Client: The target is an FHA domain-containing protein from Actinomycetota, possibly just one domain of it: MKRRADELTTVLHLESKQSRGLATGALEEYISTLAEPDRKVVREIESGNGEKAMILIYRGTNKGGRFLITEEETNIGRSPSSAIFLDDVTVSRLHATIERDGAGFLLRDSVSLNGTYLNNRSVTKEHLQSGDEIQIGRFHLLFVSGQQVKREN

The starting minibinder is: GKSLEQLKRELGEAGAKLAAKVRALLEAGGEDEDFDEDDPDFVRFKELMRQVRLRADPAEKEAIQGFEQADIKDWLEHILYVAEFAYNSFLQ

A model of the two together, with the target as the first chain:
């Protein structure tokens, strides 16, 4: 399962026969824009067992930002002390957290001013799956985690 | 539980109250650090916004997302903008 960028699409399998390659566009497109060292890190996380994850900033003033999620709790916000620091007034000082638990990675809104959206839905609390799109203020983020979490869906 | 219509009315009222507070701060020359984010009016406004976001129809959701992403550079002005928009949208 490792390391075939083309194969992320193809291991679901062989896009050549799958009209469906279209459905994974945002994450696949973003990964294709990364330099090889960074792309390799993302692919290793995707092929892992779900113990590690990454947040990628897809749109916003900090496009290109990448954050490895390894702690039990990762704060997201405009506070400079946030692990994922999003420096914009549309982001609350303490905006959201990603918490690791036995079921994976839990996204929680910290009662932010502008809310937290997961795949275009406002959420209070929800477990993440690889490829999920998170909107916080003007920032659009992508969540990437082990393939097992995604495939078991 | 409260109906969505009641939540929106309360949100508009909370918006008006919050807007008045933030406007007074700005007129007094206050800066971002002078606003207490634990202020009960701010806390209540955020909770009402959260509840309305969860239940808003698609058109309302789009409108809410629009003003939440407004291109406003100053944090206090952003709070004022959001509060006034909620007041104007839901209390009129």
């Amino acid at each position: 399962m490792k390391r075939r960028a083309d194969e992320l699409t193809t291991v679901l399998h062989l896009e050549s026969k799958q009209s469906r390659g279209l459905a994974t566009g945002a994450l696949e497109e973003y990964i294709s824009t990364l330099a090889e060292p960074d792309r390799k890190v993302v692919r290793e996380i995707e092929s892992g067992n779900g113990e590690k994850a990454m947040i990628l900033i897809y749109r916003g003033t900090n496009k290109g930002g990448r954050f490895l999620i390894t702690e039990e709790e990762t704060n997201i916000g405009r506070s400079p002390s946030s692990a994922i620091f999003l420096d914009d007034v549309t982001v609350s000082r303490l905006h959201a957290t990603i918490e690791r638990d036995g079921a994976g990675f839990l996204l929680r809104d910290s009662v932010s001013l502008n809310g937290t959206y997961l795949n275009n839905r406002s959420v209070t609390k929800e477990h993440l799956q690889s490829g999920d799109e998170i909107q916080i203020g003007r920032f659009h983020l992508l969540f990437v985690s082990g393939q097992q979490v995604k495939r078991e869906n | 539980g409260k109906s969505l219509e009641q939540l929106k009315r309360e949100l508009g009222e909370a918006g008006a109250k919050l807007a008045a507070k933030v406007r007074a701060l700005l007129e007094a020359g206050g800066e971002d650090e002078d606003f207490d984010e634990d202020d009960p009016d701010f806390v209540r406004f955020k909770e009402l916004m959260r509840q309305v976001r969860l239940r808003a129809d698609p058109a309302e959701k789009e409108a809410i997302q629009g003003f939440e992403q407004a291109d406003i550079k100053d944090w206090l002005e952003h709070i004022l903008y959001v509060a006034e928009f909620a007041y104007n949208s839901f209390l009129q």

Where do they meet?

Consultant: Mostly along the target's loops. Binder helix 2 lies against the stretch around target Leu113 and Asn114, helix 4 covers target Val89 and Thr90, and binder loops reach target Arg93, Tyr117 and Arg138. Every structure and outcome here is a computed prediction, not a measurement.

Client: With that design as the template, what does the loop mutation E37K do?

Consultant: It is predicted to be very damaging. Binder Glu37 forms a salt bridge with target Arg93, and with lysine the binder cannot be placed reliably. Bringing like charges together is a plausible cause.

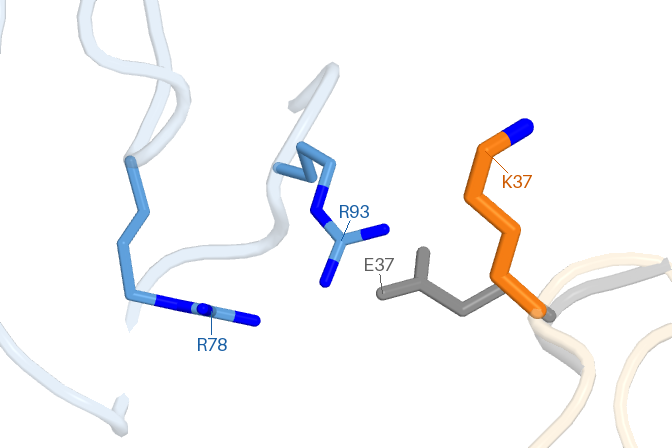
E37K overlaid on the template's pose, with the old side chain gray, the new one orange, and target Arg78 and Arg93 blue. These views use one predicted model apiece and draw its polar contacts as dashes; the text counts only contacts that most of the models share.

Client: What about W75D, in helix 4?

Consultant: Predicted binding is far weaker. Binder Trp75 rests against target Arg78 and Val89, while the variant has no dependable binding mode. A small, charged aspartate probably cannot replace that broad ring surface.

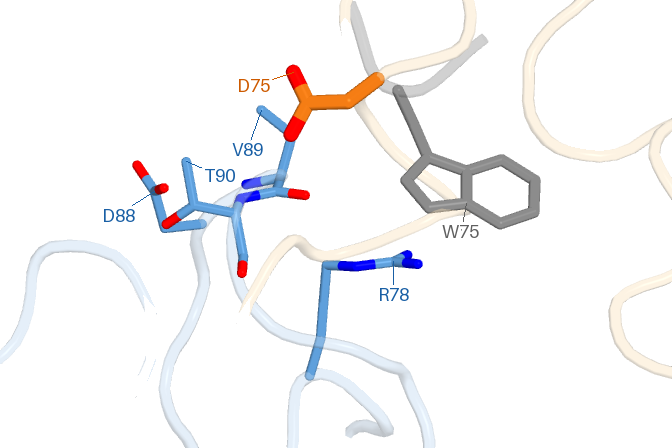
W75D overlaid on the template's pose, near target Arg78, Asp88, Val89 and Thr90.

Client: And F45Y, in helix 2?

Consultant: It underperforms badly in silico. Binder Phe45 makes a hydrophobic contact with target Leu113, and adding a hydroxyl leaves the complex uncertain. There may be no room or hydrogen-bond partner for that group.

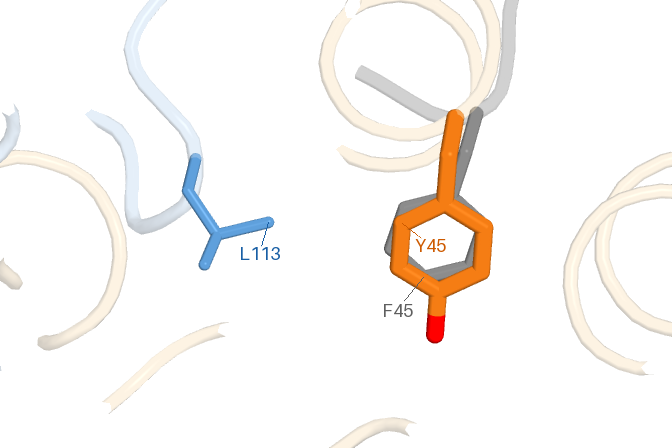
F45Y superimposed on the template, beside target Leu113.

Client: How does E37F fare?

Consultant: Predicted binding drops sharply. Phenylalanine cannot reproduce the salt bridge to target Arg93, and no convincing complex emerges. Aromatic rings can stack on arginine, but that apparently does not compensate here.

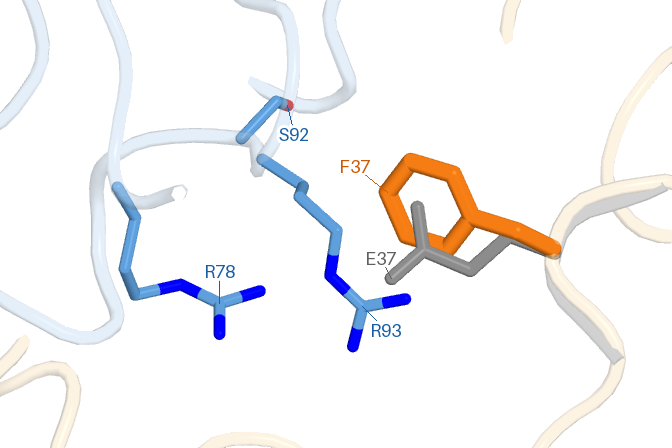
E37F superimposed on the template, with target Arg78, Ser92 and Arg93.

Client: What happens with W75L?

Consultant: It is predicted to be severely damaging. The tryptophan ring against target Arg78 and Val89 is gone, and the binder's placement becomes doubtful. Hydrophobicity alone seems insufficient.

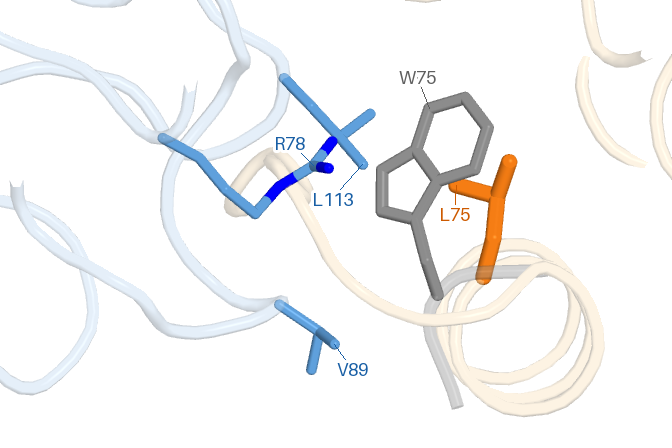
W75L in the template's pose, near target Arg78, Val89 and Leu113.

Client: And R53L, in helix 2?

Consultant: It falls far behind in silico. Binder Arg53 hydrogen-bonds to the backbone of target Leu113 and Asn114 and lies along Gly115 and Ser122. Leucine's side chain cannot donate such bonds, which may be why no reliable arrangement appears.

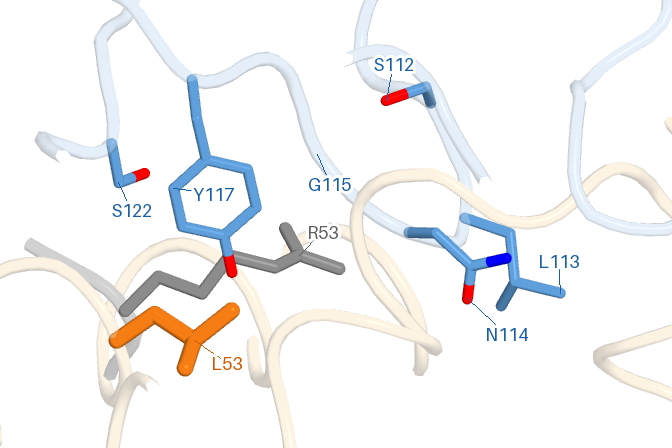
R53L in the template's pose, by target Leu113, Asn114, Gly115 and Ser122.

Client: What does E37Y give?

Consultant: Much weaker predicted binding, without a trustworthy model of the complex. Tyrosine can hydrogen-bond, but it lacks the negative charge that pairs with target Arg93.

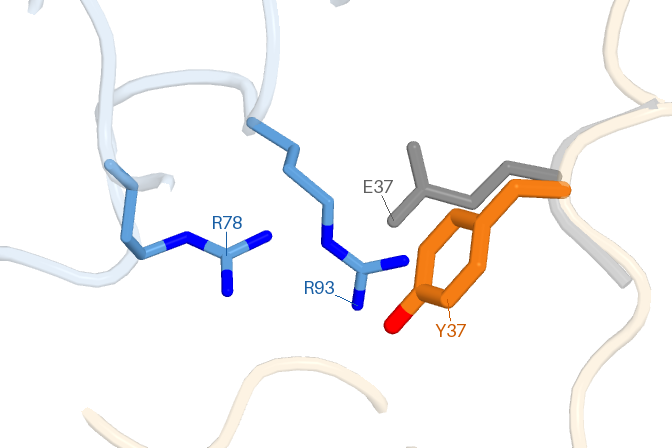
E37Y laid over the template, with target Arg78 and Arg93.

Client: How about H78R, in helix 4?

Consultant: It underperforms in silico. Binder His78 sits against target Val89 and Thr90 and hydrogen-bonds to Asn114, whereas the variant's position is uncertain. A long, charged arginine may fit poorly where a compact ring supplies both packing and a polar contact.

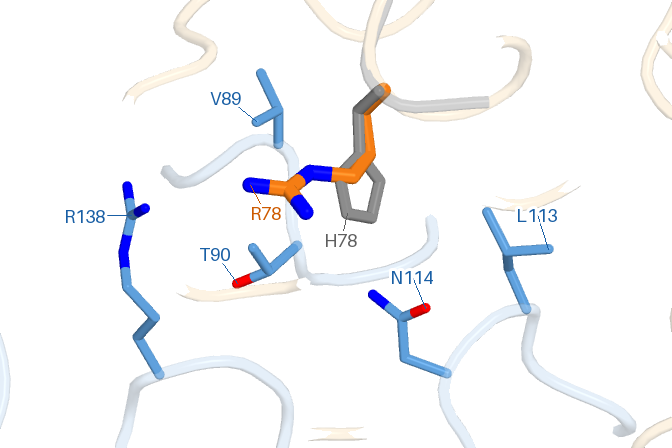
H78R laid over the template, among target Val89, Thr90, Asn114 and Arg138.

Client: And W75I?

Consultant: Predicted binding is far weaker, and no well-defined complex results. Like leucine, branched isoleucine lacks a flat face to set against target Arg78 and Val89.

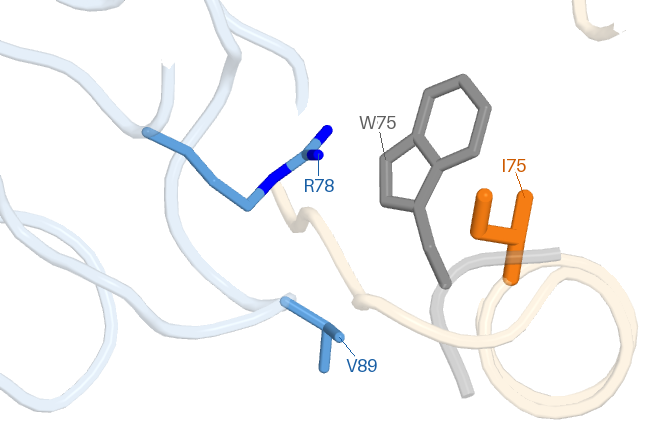
W75I overlaid on the template's pose, beside target Arg78 and Val89.

Client: What about E68A, in the loop before helix 4?

Consultant: It is predicted to be advantageous and becomes the template. Binder Glu68 touches target Asn114, hydrogen-bonds to it through its own backbone, and also bonds to target Tyr117. Ala68 instead sits against target Gly137.

Elsewhere, binder Arg53, Leu54 and Val82 gain contact with target Tyr117, Ser122 and Leu113, respectively, while target Arg138 loses its packing with binder Gln69 and its salt bridge with Asp71. The smaller residue may let the interface settle differently, outweighing the lost polar contacts.

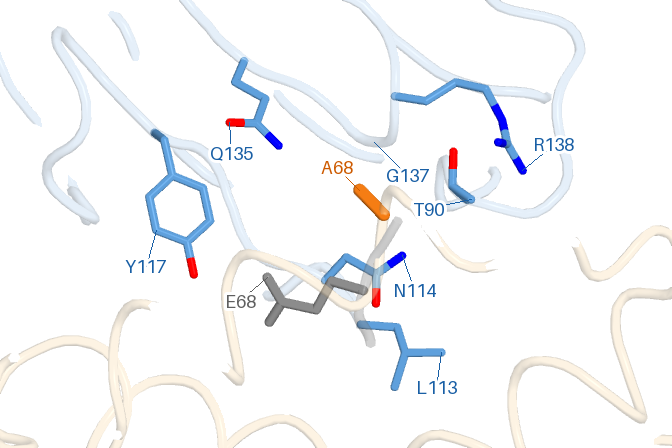
E68A with target Asn114, Tyr117, Gly137 and Arg138.

Client: On that template, what does R53N do?

Consultant: It underperforms heavily in silico. Binder Arg53 here bonds to the backbone of target Ser112 and Leu113, while asparagine only grazes Asn114, Tyr117 and Ser122. The binder loop also rearranges: Gln65 trades target Gln135 for Asn114, and Phe67 replaces Ala68 against target Gly137. Asparagine is polar but probably too short.

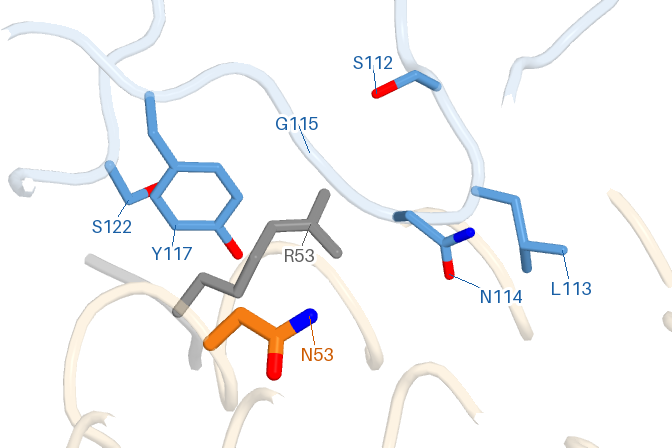
R53N with target Ser112, Leu113, Asn114, Tyr117 and Ser122.

Client: And W75S?

Consultant: The mutation is predicted to be highly damaging. In this template, binder Trp75 spans target Arg78, Val89 and Leu113, whereas serine scarcely reaches Val89. Binder Arg53 and Leu54 also lose their respective contacts with target Tyr117 and Ser122, suggesting that the ring helps seat the wider interface.

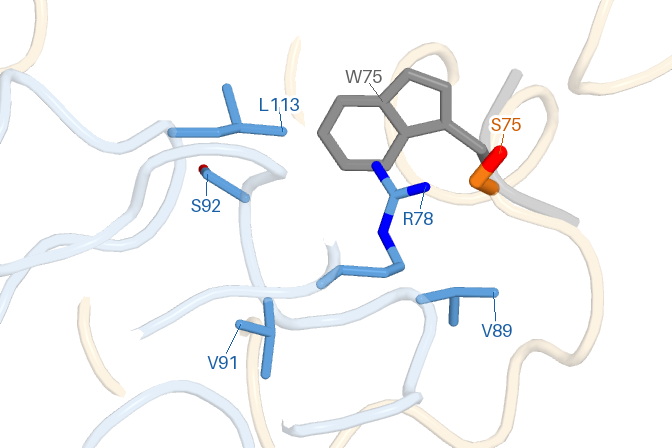
W75S with target Arg78, Val89 and Leu113.

Client: What is the result for E37R?

Consultant: Far weaker predicted binding, with no dependable placement. Binder Glu37 only brushes target Arg78 and Arg93 in this template, so direct contacts do not explain so large a loss. Longer-range attraction to those arginines could, since every replacement tried removes the negative charge.

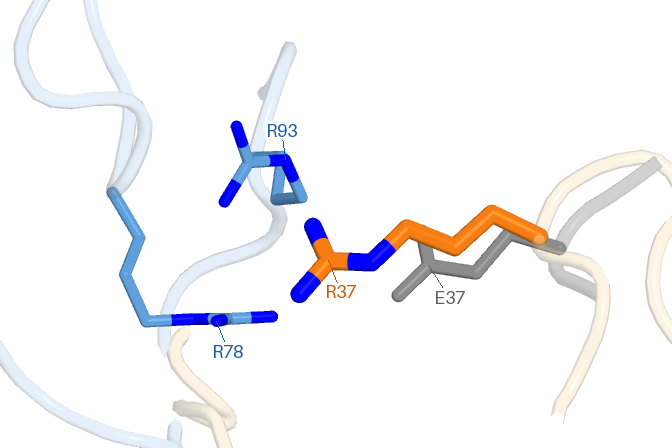
E37R superimposed on the template, near target Arg78 and Arg93.

Client: How does D74S, just before helix 4, compare?

Consultant: It outperforms the template in silico and is carried forward with E68A. Both aspartate and serine make only marginal contact with target Val89, so the cause is not evident locally. Binder Leu54 shifts from target Ser122 to Val123, binder Lys61 meets target Tyr117, and binder Phe67 meets target Thr90, while Ala68 leaves target Gly137. The benefit may be indirect, through loop shape or charge.

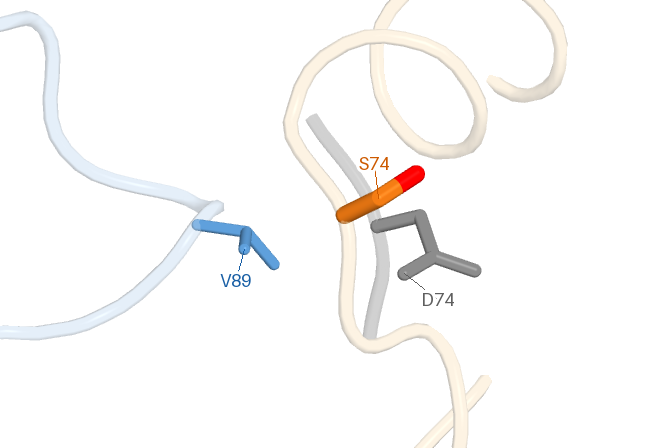
D74S beside target Val89.

Client: What about H78Y?

Consultant: Predicted binding is weaker. Tyrosine keeps histidine's contacts with target Val89 and Thr90 and its hydrogen bond to Asn114, and adds packing against Leu113 and Asn114. Binder Glu37 gains a salt bridge to target Arg78, and Ala68 regains target Gly137. However, binder Phe42, Leu54 and Lys61 lose their packing against target Leu113, Val123 and Tyr117, respectively. The larger ring may gain local contact at the expense of the overall fit.

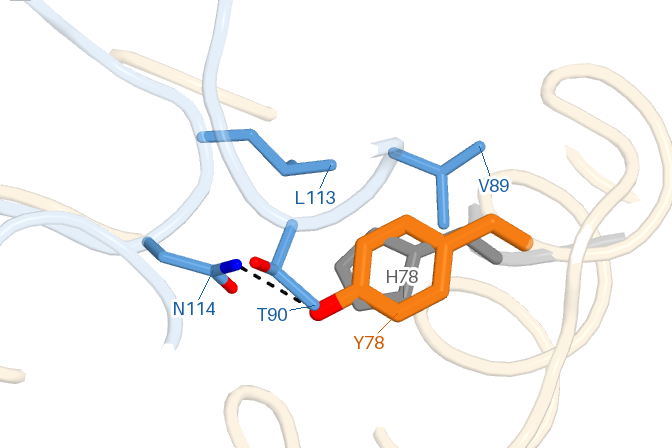
H78Y with target Val89, Thr90, Leu113 and Asn114.

Client: And R53M?

Consultant: It is predicted to be very damaging. Arginine's hydrogen bonds to the backbone of target Ser112 and Leu113 disappear, and methionine merely skims Tyr117 and Ser122. Binder Leu54 also leaves target Val123, and binder Gln65 loses its bond to target Gln135. Together with leucine and asparagine, this suggests that the position needs both reach and hydrogen-bond donors.

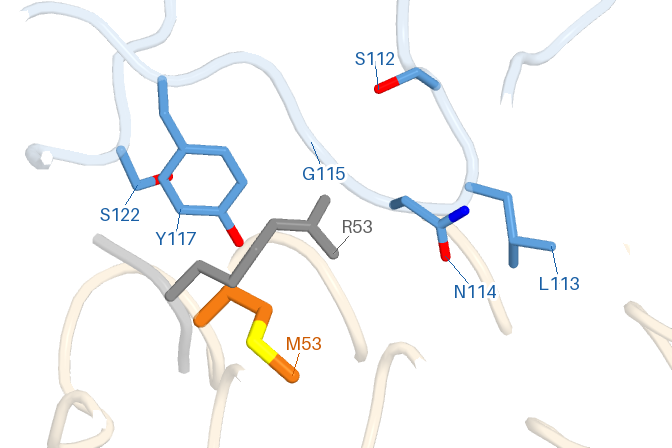
R53M with target Ser112, Leu113, Tyr117 and Ser122.

Client: What does W75Y do?

Consultant: It is predicted to be tolerated, about level with the template, which keeps Trp75. Tyrosine still lies against target Arg78 and Val89, although target Leu113 loses contact with both this position and binder Phe42. Given the other replacements, albeit on earlier templates, an aromatic face seems to be what matters.

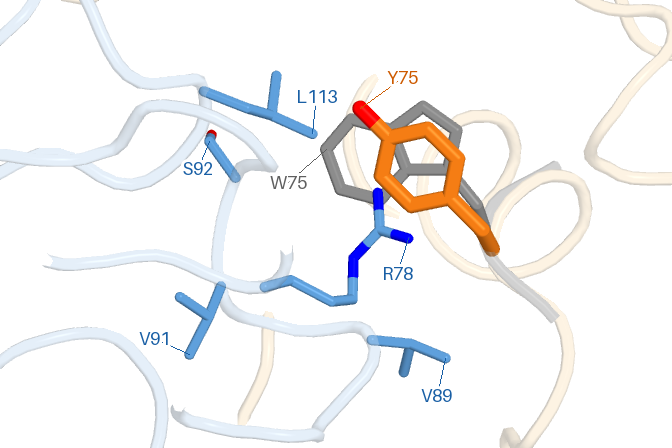
W75Y with target Arg78, Val89 and Leu113.

Client: And A70E, in the loop before helix 4?

Consultant: Predicted binding is stronger, and the mutation is kept. Binder Ala70 hardly reaches target Arg138, whereas glutamate lies against it. The backbone of binder Ala68 also gains a hydrogen bond to that arginine, while binder Gln65 loses its bond to target Gln135. Greater length and complementary charge probably help, although no salt bridge is modelled.

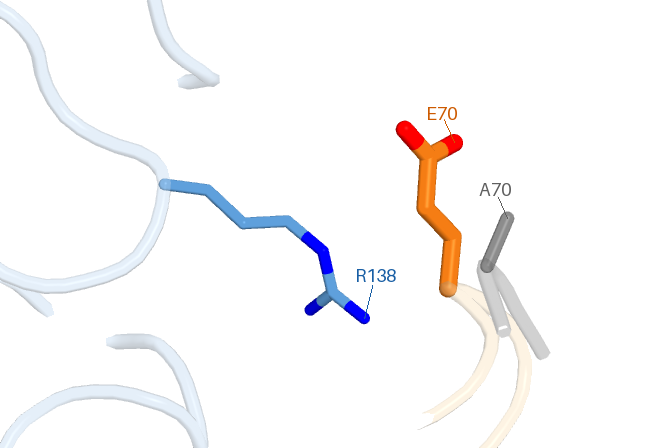
A70E beside target Arg138.

Client: Which design comes out best overall?

Consultant: E68A/A70E/D74S, which far outperforms the starting design in silico and has a confidently predicted interface. Its sequence is: GKSLEQLKRELGEAGAKLAAKVRALLEAGGEDEDFDEDDPDFVRFKELMRQVRLRADPAEKEAIQGFAQEDIKSWLEHILYVAEFAYNSFLQ

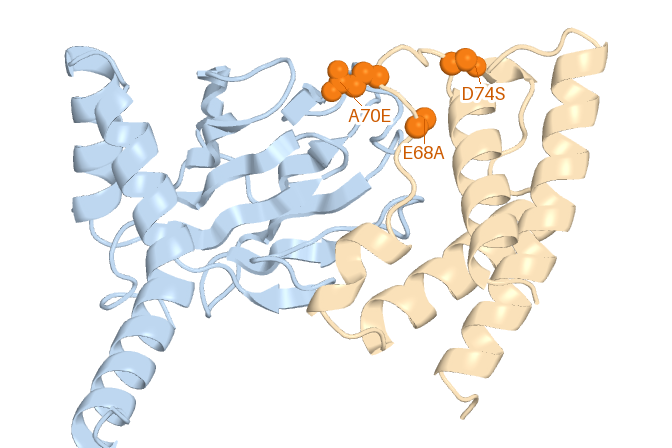
The whole E68A/A70E/D74S complex, with the target pale blue, the binder pale orange and the mutated side chains as orange spheres.

Client: So what does this target want from a binder?

Consultant: The predictions favor hydrophobic cover for target Leu113, supplied by binder Phe42, Phe45, Trp75 and Val82, alongside hydrogen bonds from binder Lys46 and Arg53 to the backbone of the same target loop. They favor a long hydrogen-bond donor, arginine, at binder position 53, an aromatic ring at 75 against target Arg78 and Val89, and a compact histidine at 78 bonding to target Asn114.

In the binder's loops, they prefer small residues to the original acids at 68 and 74, but glutamate at 37 and 70, near target Arg93 and Arg138, respectively. Negative charge therefore appears useful where it faces an arginine. The changes they argue against are basic or aromatic residues at 37, a hydroxyl on the ring at 45, shorter or nonpolar residues at 53, nonaromatic residues at 75 and bulkier ones at 78.